User: My target is a TF-B3 domain-containing protein from Prunus, possibly just one domain of it. How does the starting minibinder sit on it?

Target: MELAHGVKKVITATDVGRLVVTRKILAVLPPVNPGNAISINVFDSLTDRVYVFQLAGRRGRYLKPVLQSRGWKRFVNDKGIAVGDVVWFWEEENPTYQTQYRITVFKPNLFPGHPDLHGV

Starting binder: MSSKKEKEKIANKITAAIFQTLLNYAAAKIIEENGEEEDEEVLNKKFMKVYRELEKKKESLREIILELLSQ

A model of the two together, with the target as the first chain:
């Protein structure tokens, strides 16, 4: 039996301020209409911290939703998120913390001899 | 006790830092060993496997750290 797969995204400069939701991440999130926003509860099991992100639909053509708010800023600060870091996101309930999603980050460029992640 | 709660907070903080470092290293090795030639889904499975192994060991490591702090 195969475990659920996560979805990853390489962080851009825009994402540091608010995460632009890719099609793959959107596939596991609740729907949101342009101009509307909902809160999602996201758990980081490495730190046992809960984050509340605002999932906001943006108006206009070709705009993807974003994850934003003080919760996103807190996550960015807690993890020292920088351009090139990789965010991993997936759906997994945790009844104890009342969360429906999981998030983590990894920083492959911190170790010597590492490949350049720009093409990944 | 206050002292016991303080030691638990420290143990949690140390455990989280260790696991984050291990996850960062494992991710770097997975990327290095597989590069751009691997299917994204295969890479995601390798990342998830490492994450789950670390998650399984988190409580054991926390207990070891807490024991050391209590000496």

Expert: All structures and mutation effects here come from computational prediction, not measurement. The binder docks through two helices. On the first, F19, L23 and Y25 rest against target L46, F106 and F111, respectively. On the second, F47, M48 and Y51 cover a patch around target W88 and W90, while E40, R52, E55 and K58 form salt bridges.

User: The first mutant is Q20L+E36A+K58L. Binder Q20 hydrogen-bonds to target K79 and the V105 backbone, K58 engages target D48 and the S45 backbone, and loop residue E36 has no stable contact. Would the mutant hold on more firmly?

Expert: No, far less firmly by prediction, so the starting design remains the current lead. No reliable pose emerges. Losing polar anchors on both helices is a plausible cause, though no single mutation can be blamed.

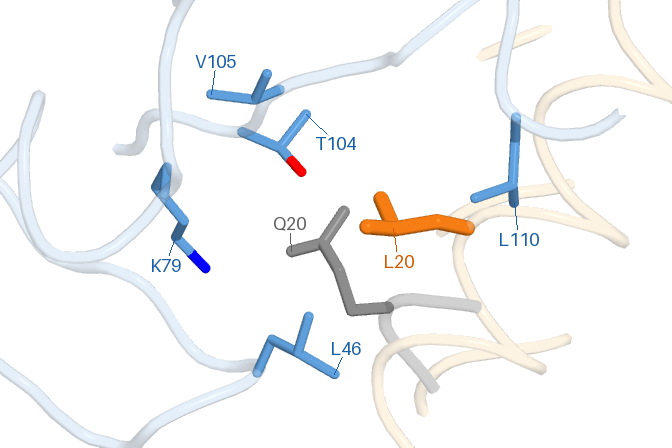
Q20L near target L46, K79 and V105, with the old side chain gray, the new one orange and target residues blue. In every panel, a dashed line is a polar contact in that particular model; only those that persist from model to model count as bonds in the text.

User: In F19L+Y25I+N34P, the two first-helix aromatics being replaced touch target L46 and F111, while loop residue N34 has no regular partner. True or false: this binds less well than the current lead.

Expert: False; it is predicted to bind better and becomes the current lead. L19 and I25 keep the same partners, and P34 gains none. The pose shifts, bringing binder I31 onto target F106 and binder F47 onto target T104. Smaller hydrophobic side chains may let the helices settle differently, or proline may stiffen the loop.

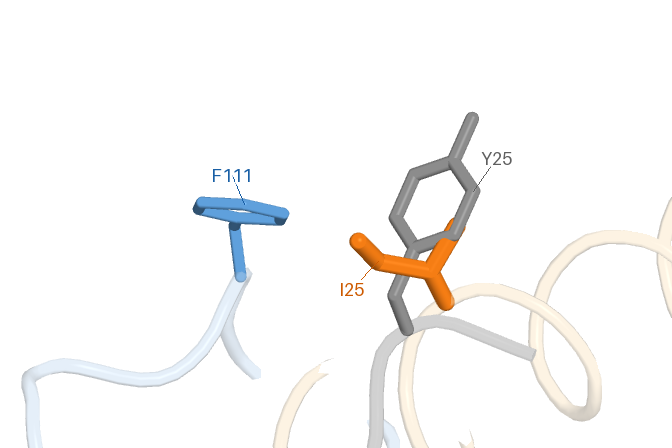
Y25I beside target F111.

User: Any binding penalty from Q20E alone, given that glutamine's hydrogen bonds to target K79 and the V105 backbone?

Expert: None; it's a predicted bonus, and the mutation is kept. E20 trades those bonds for a salt bridge with target K79. That attraction apparently outweighs having the target's negatively charged D44 nearby.

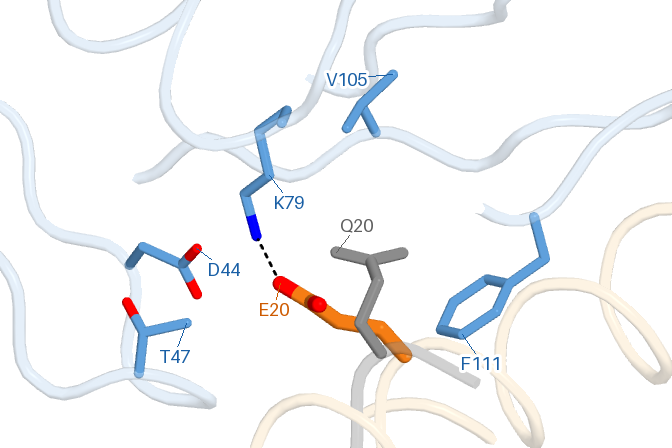
Q20E among target D44, K79 and V105.

User: Next is I25F+K45V+F47T. Binder I25 now lacks a consistent contact; on the second helix, K45 touches target L3, and F47 lies against target W88 and T104. Tell me whether binding gets better or worse.

Expert: Worse, as modelled, so the current lead stands. F25 reaches target F111, V45 only grazes target L3, and T47 meets target W88 and F106. Small, polar threonine probably covers this aromatic patch less well than phenylalanine, although the other mutations may contribute.

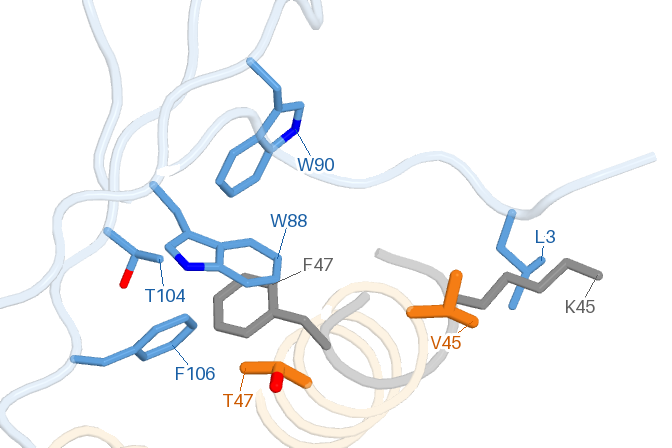
F47T and K45V with target L3, W88, T104 and F106.

User: Would I31Y+N44D+K49R give a firmer hold? Binder I31 touches target F106. On the second helix, N44 contacts target H5 and hydrogen-bonds to the A4 and G6 backbone, while K49 has no lasting partner.

Expert: Yes, a firmer hold is predicted, and all three carry forward. Y31 stays on target F106, and R49 remains unengaged. Binder D44 lies against target W88 and forms a salt bridge with target K8, as binder E40 now does too. Two carboxylates around that lysine may explain the gain, but D44 is not tested alone.

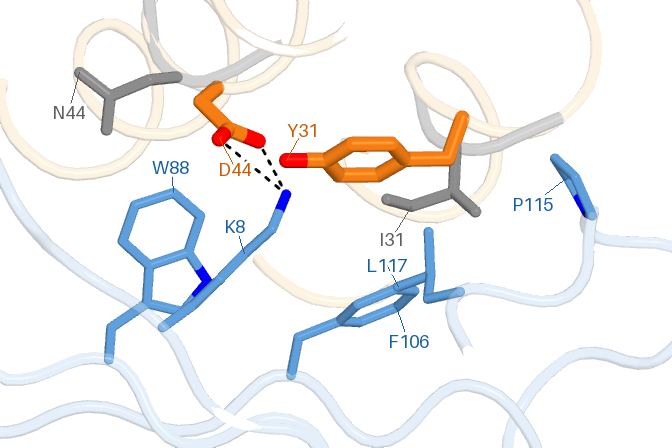
N44D and I31Y near target K8, W88 and F106, with the old binder superimposed on the new pose.

User: Consider L23M+Y31V+F47L. Binder L23 skims target L46, T104 and V105, Y31 touches target F106, and F47 spans target W88, T104 and F106. True or false: binding falls below the current lead's.

Expert: True, it is expected to bind less well, and the mutant is dropped. M23 and V31 hardly reach the target, and L47 keeps only target F106. Removing two rings likely leaves this hydrophobic surface poorly covered.

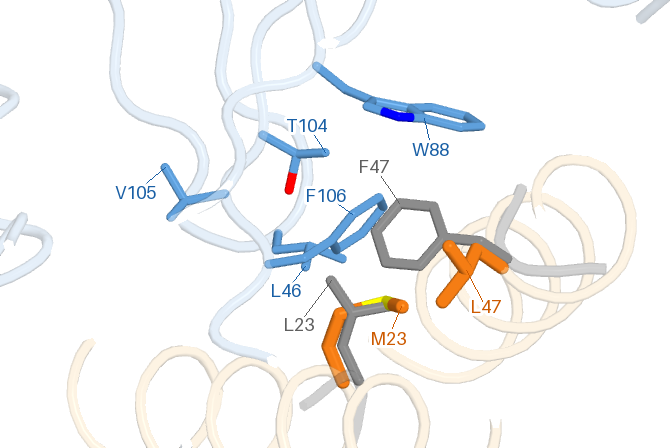
F47L and L23M with target L46, W88, T104 and F106.

User: Is there a penalty for I25L+D44Y+E55D? Binder I25 touches target F111, binder D44 engages target K8 and W88, and second-helix E55 bonds with target S45 and R102.

Expert: Yes, a large predicted penalty, so none is kept. L25 and D55 retain those partners. Y44 lies against target H5, G6 and W88 but cannot form the K8 salt bridge. That loss is a likely contributor, and the shorter acid at binder position 55 may also fit less well.

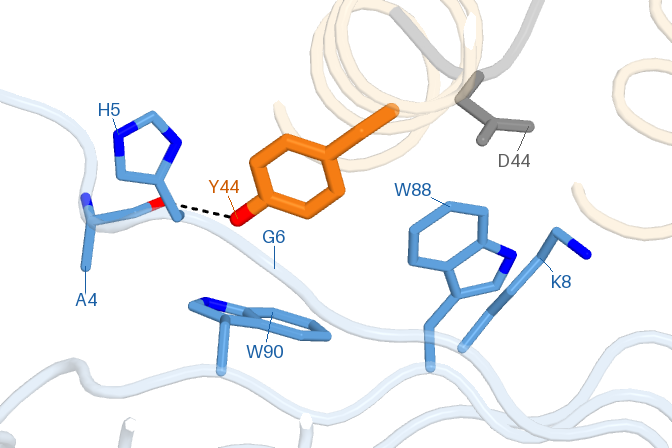
Binder D44Y among target H5, G6, K8 and W88.

User: Does E20M+Y31W+E40L leave binding better or worse? Binder E20 and E40 pair with target K79 and K8, and Y31 rests on target F106.

Expert: Neither; computed binding is about equal, and the current lead stays. M20 touches target L46 and T47, W31 spreads over target W88, F106 and L117, and L40 meets target V120. Added hydrophobic contact may offset the two lost salt bridges.

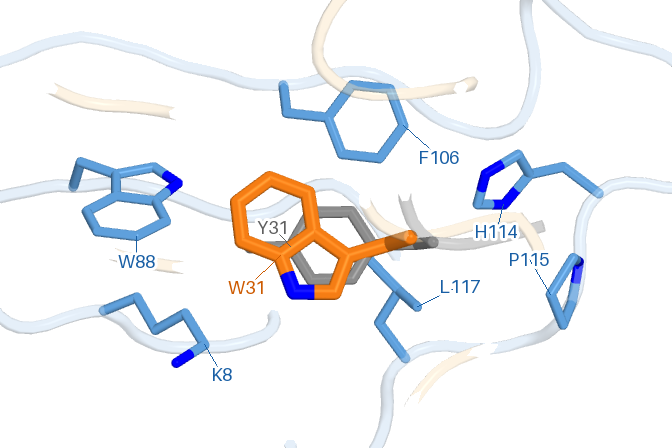
Y31W with target W88, F106 and L117.

User: With E20Q+E40Q+L54Y, would the binder grip more tightly? The same two salt bridges are at stake, and second-helix L54 just brushes target L46.

Expert: No, the predicted grip is weaker, so this is set aside. Q20 regains its hydrogen bonds to target K79 and V105, Q40 scarcely reaches target K8, and Y54 finds no stable partner. Here the charges seem to be lost with little compensation, consistent with the earlier benefit of Q20E.

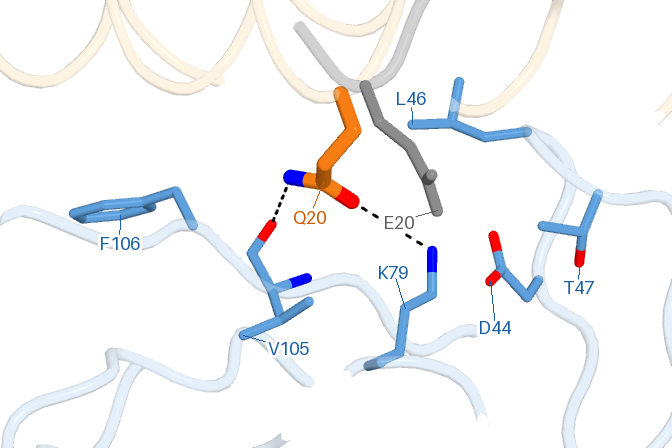
E20Q near target D44, K79 and V105.

User: Now A27Y+D44W+Y51T. First-helix A27 touches target F106, and binder D44 pairs with target K8. Y51 hydrogen-bonds to target S45 and R102 while lying on L46, W90 and T104. True or false: the mutant binds less well.

Expert: True, according to the prediction, and the current lead is unchanged. In a shifted pose, Y27 meets target T104 and F106, and W44 contacts target A4 to G6, W88 and W90. T51 only grazes target R102, and both salt bridges to target K8 disappear. The added bulk probably cannot repay those losses.

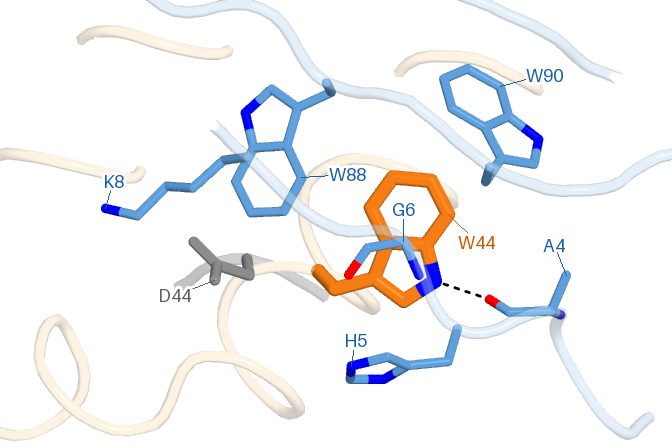
Binder D44W among target H5, K8, W88 and W90.

User: Any cost to A16Y+K45N+E55Q? First-helix A16 touches target T47, K45 currently has no steady partner, and E55 bonds with target S45 and R102.

Expert: Yes, a large cost in predicted binding, so it is not adopted. Y16 adds hydrogen bonds to target D48 and the T47 backbone, and N45 stays unengaged. Q55 keeps target S45 but loses the R102 salt bridge. That charge may matter considerably, though the bulky Y16 could also be responsible.

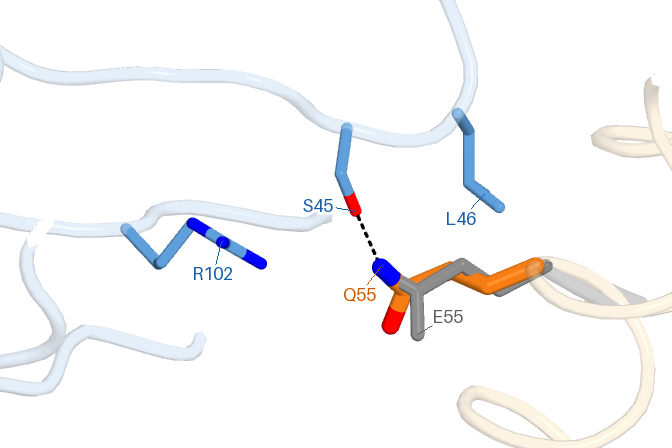
E55Q beside target S45, L46 and R102.

User: Tell me whether A27G+E32A is better or worse. These first-helix residues touch target F106 and P115, respectively.

Expert: Better, by prediction, making it the current lead. G27 has only a glancing contact with target F106, and A32 has no persistent one. Contacts are lost rather than gained, so they do not explain the improvement.

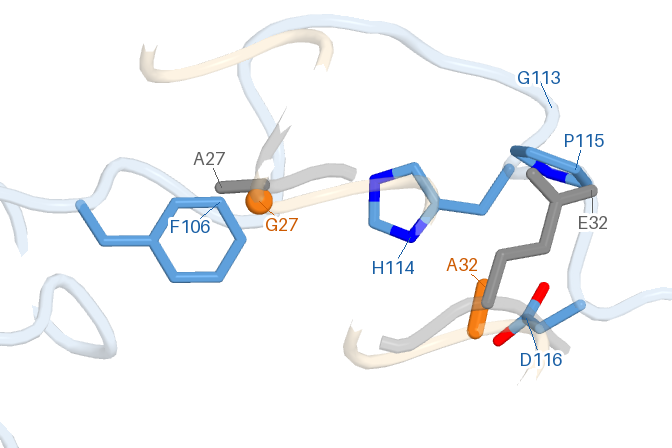
E32A and A27G near target F106, H114, P115 and D116.

User: Would N24F+A28V+R52K hold the target more firmly? Binder N24 hydrogen-bonds to the target K107 backbone and touches L110 and F111. Binder A28 skims target F106, and R52 pairs with target E92.

Expert: No, the modelled hold is far weaker, and the mutant is discarded. F24 touches target K107 and L110 without the hydrogen bond, and V28 meets target F106 and L117. K52 loses the salt bridge yet remains near the positive target R102. Either lost polar interaction could account for the drop.

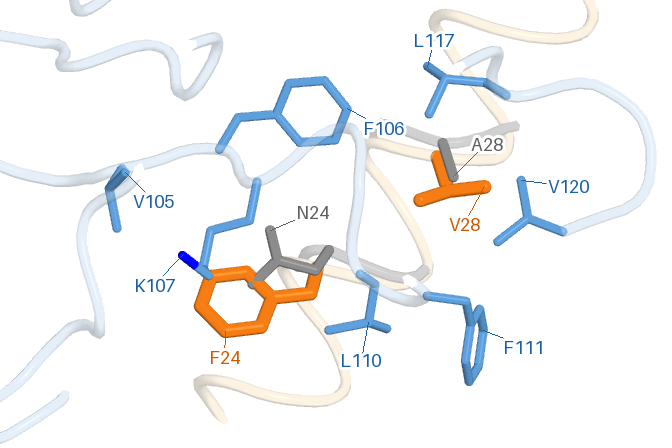
N24F and A28V with target F106, K107, L110 and L117.

User: Take A16G+K56A. Binder A16 rests on target T47, and second-helix K56 has no regular contact. True or false: it no longer binds as well as the current lead.

Expert: False; predicted binding is about the same, and the current lead is retained. G16 only brushes target L46 and T47, while binder E20 picks up contact with T47, perhaps making up for the missing methyl group.

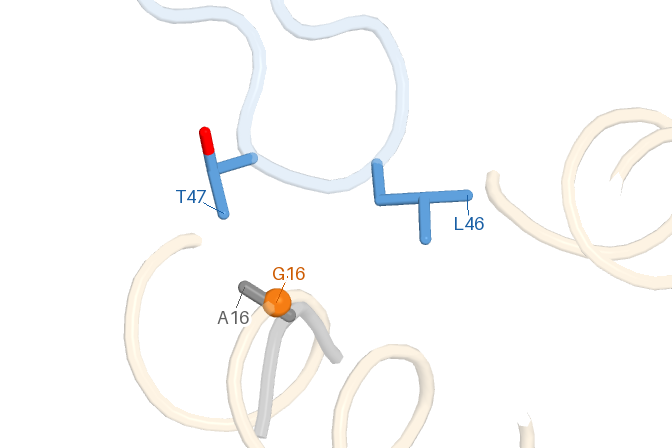
A16G beside target L46 and T47.

User: Any penalty from A16G+K29R? This again removes the methyl on target T47, and first-helix K29 has no stable partner.

Expert: None is predicted, and no bonus either, so neither mutation is kept. Binder G16 and E20 behave as in the previous mutant, and R29 stays unengaged. The methyl at binder position 16 appears dispensable.

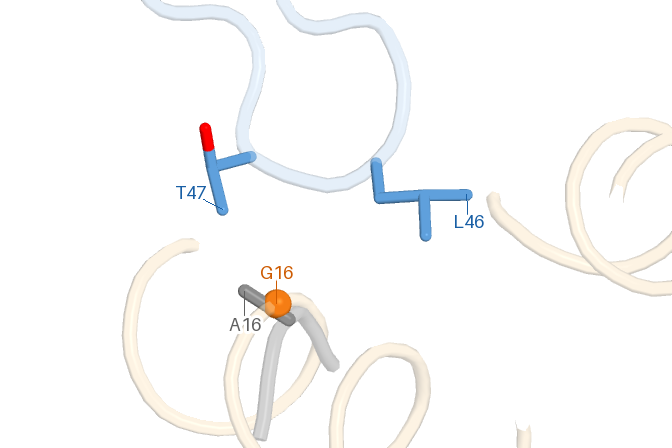
A16G with target L46 and T47.

User: Is binding better or worse with E59P? This second-helix glutamate sits near the like-charged target D48.

Expert: Far worse in the prediction, so the current lead stays. No dependable pose is found. Proline lacks the backbone hydrogen-bond donor a helix needs, so it probably distorts the segment that presents binder K58 to target D48.

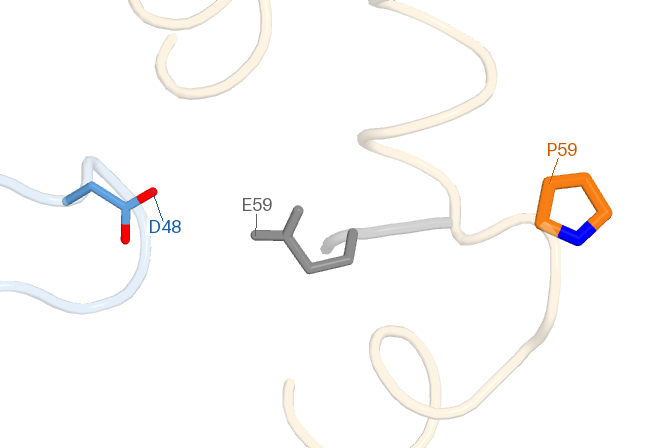
E59P near target D48, with the mutant superimposed on the earlier design's pose.

User: Which design comes out best overall?

Expert: The one carrying F19L+Q20E+Y25I+A27G+I31Y+E32A+N34P+N44D+K49R. It is predicted to bind far better than the start, with a confidently modelled interface.

Final binder: MSSKKEKEKIANKITAAILETLLNIAGAKIYAEPGEEEDEEVLDKKFMRVYRELEKKKESLREIILELLSQ

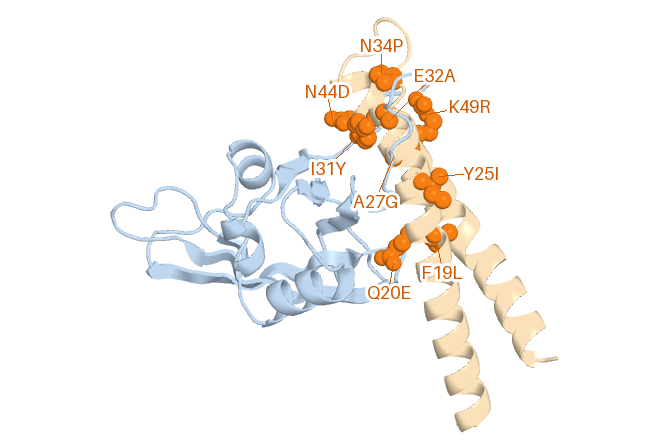
The final complex, with the target pale blue, the binder pale orange and side chains that differ from the start as orange spheres.

User: What does this target want from a binder?

Expert: The predictions favor a hydrophobic center edged by complementary charges. Binder aromatics Y31, F47 and Y51, together with M48, cover target W88, W90 and F106, while the aliphatic binder residues L19 and I25 suffice against target L46 and F111.

Around that center, they favor binder acids at 20 for target K79, at 40 and 44 for target K8, and at 55 for target R102. Binder R52 pairs with target E92, binder K58 and R62 pair with target D48, and binder N24 hydrogen-bonds to the target backbone. Among these, only E20's benefit is isolated; the rest are inferred from contacts and combined mutations.

Small residues suit binder positions 27 and 32, and hydrophobic residues at 20 and 40 break even alongside W31. The predictions argue against proline within the second helix, shrinking the central aromatics, putting a bulky ring at binder position 44, and giving up polar anchors without compensation.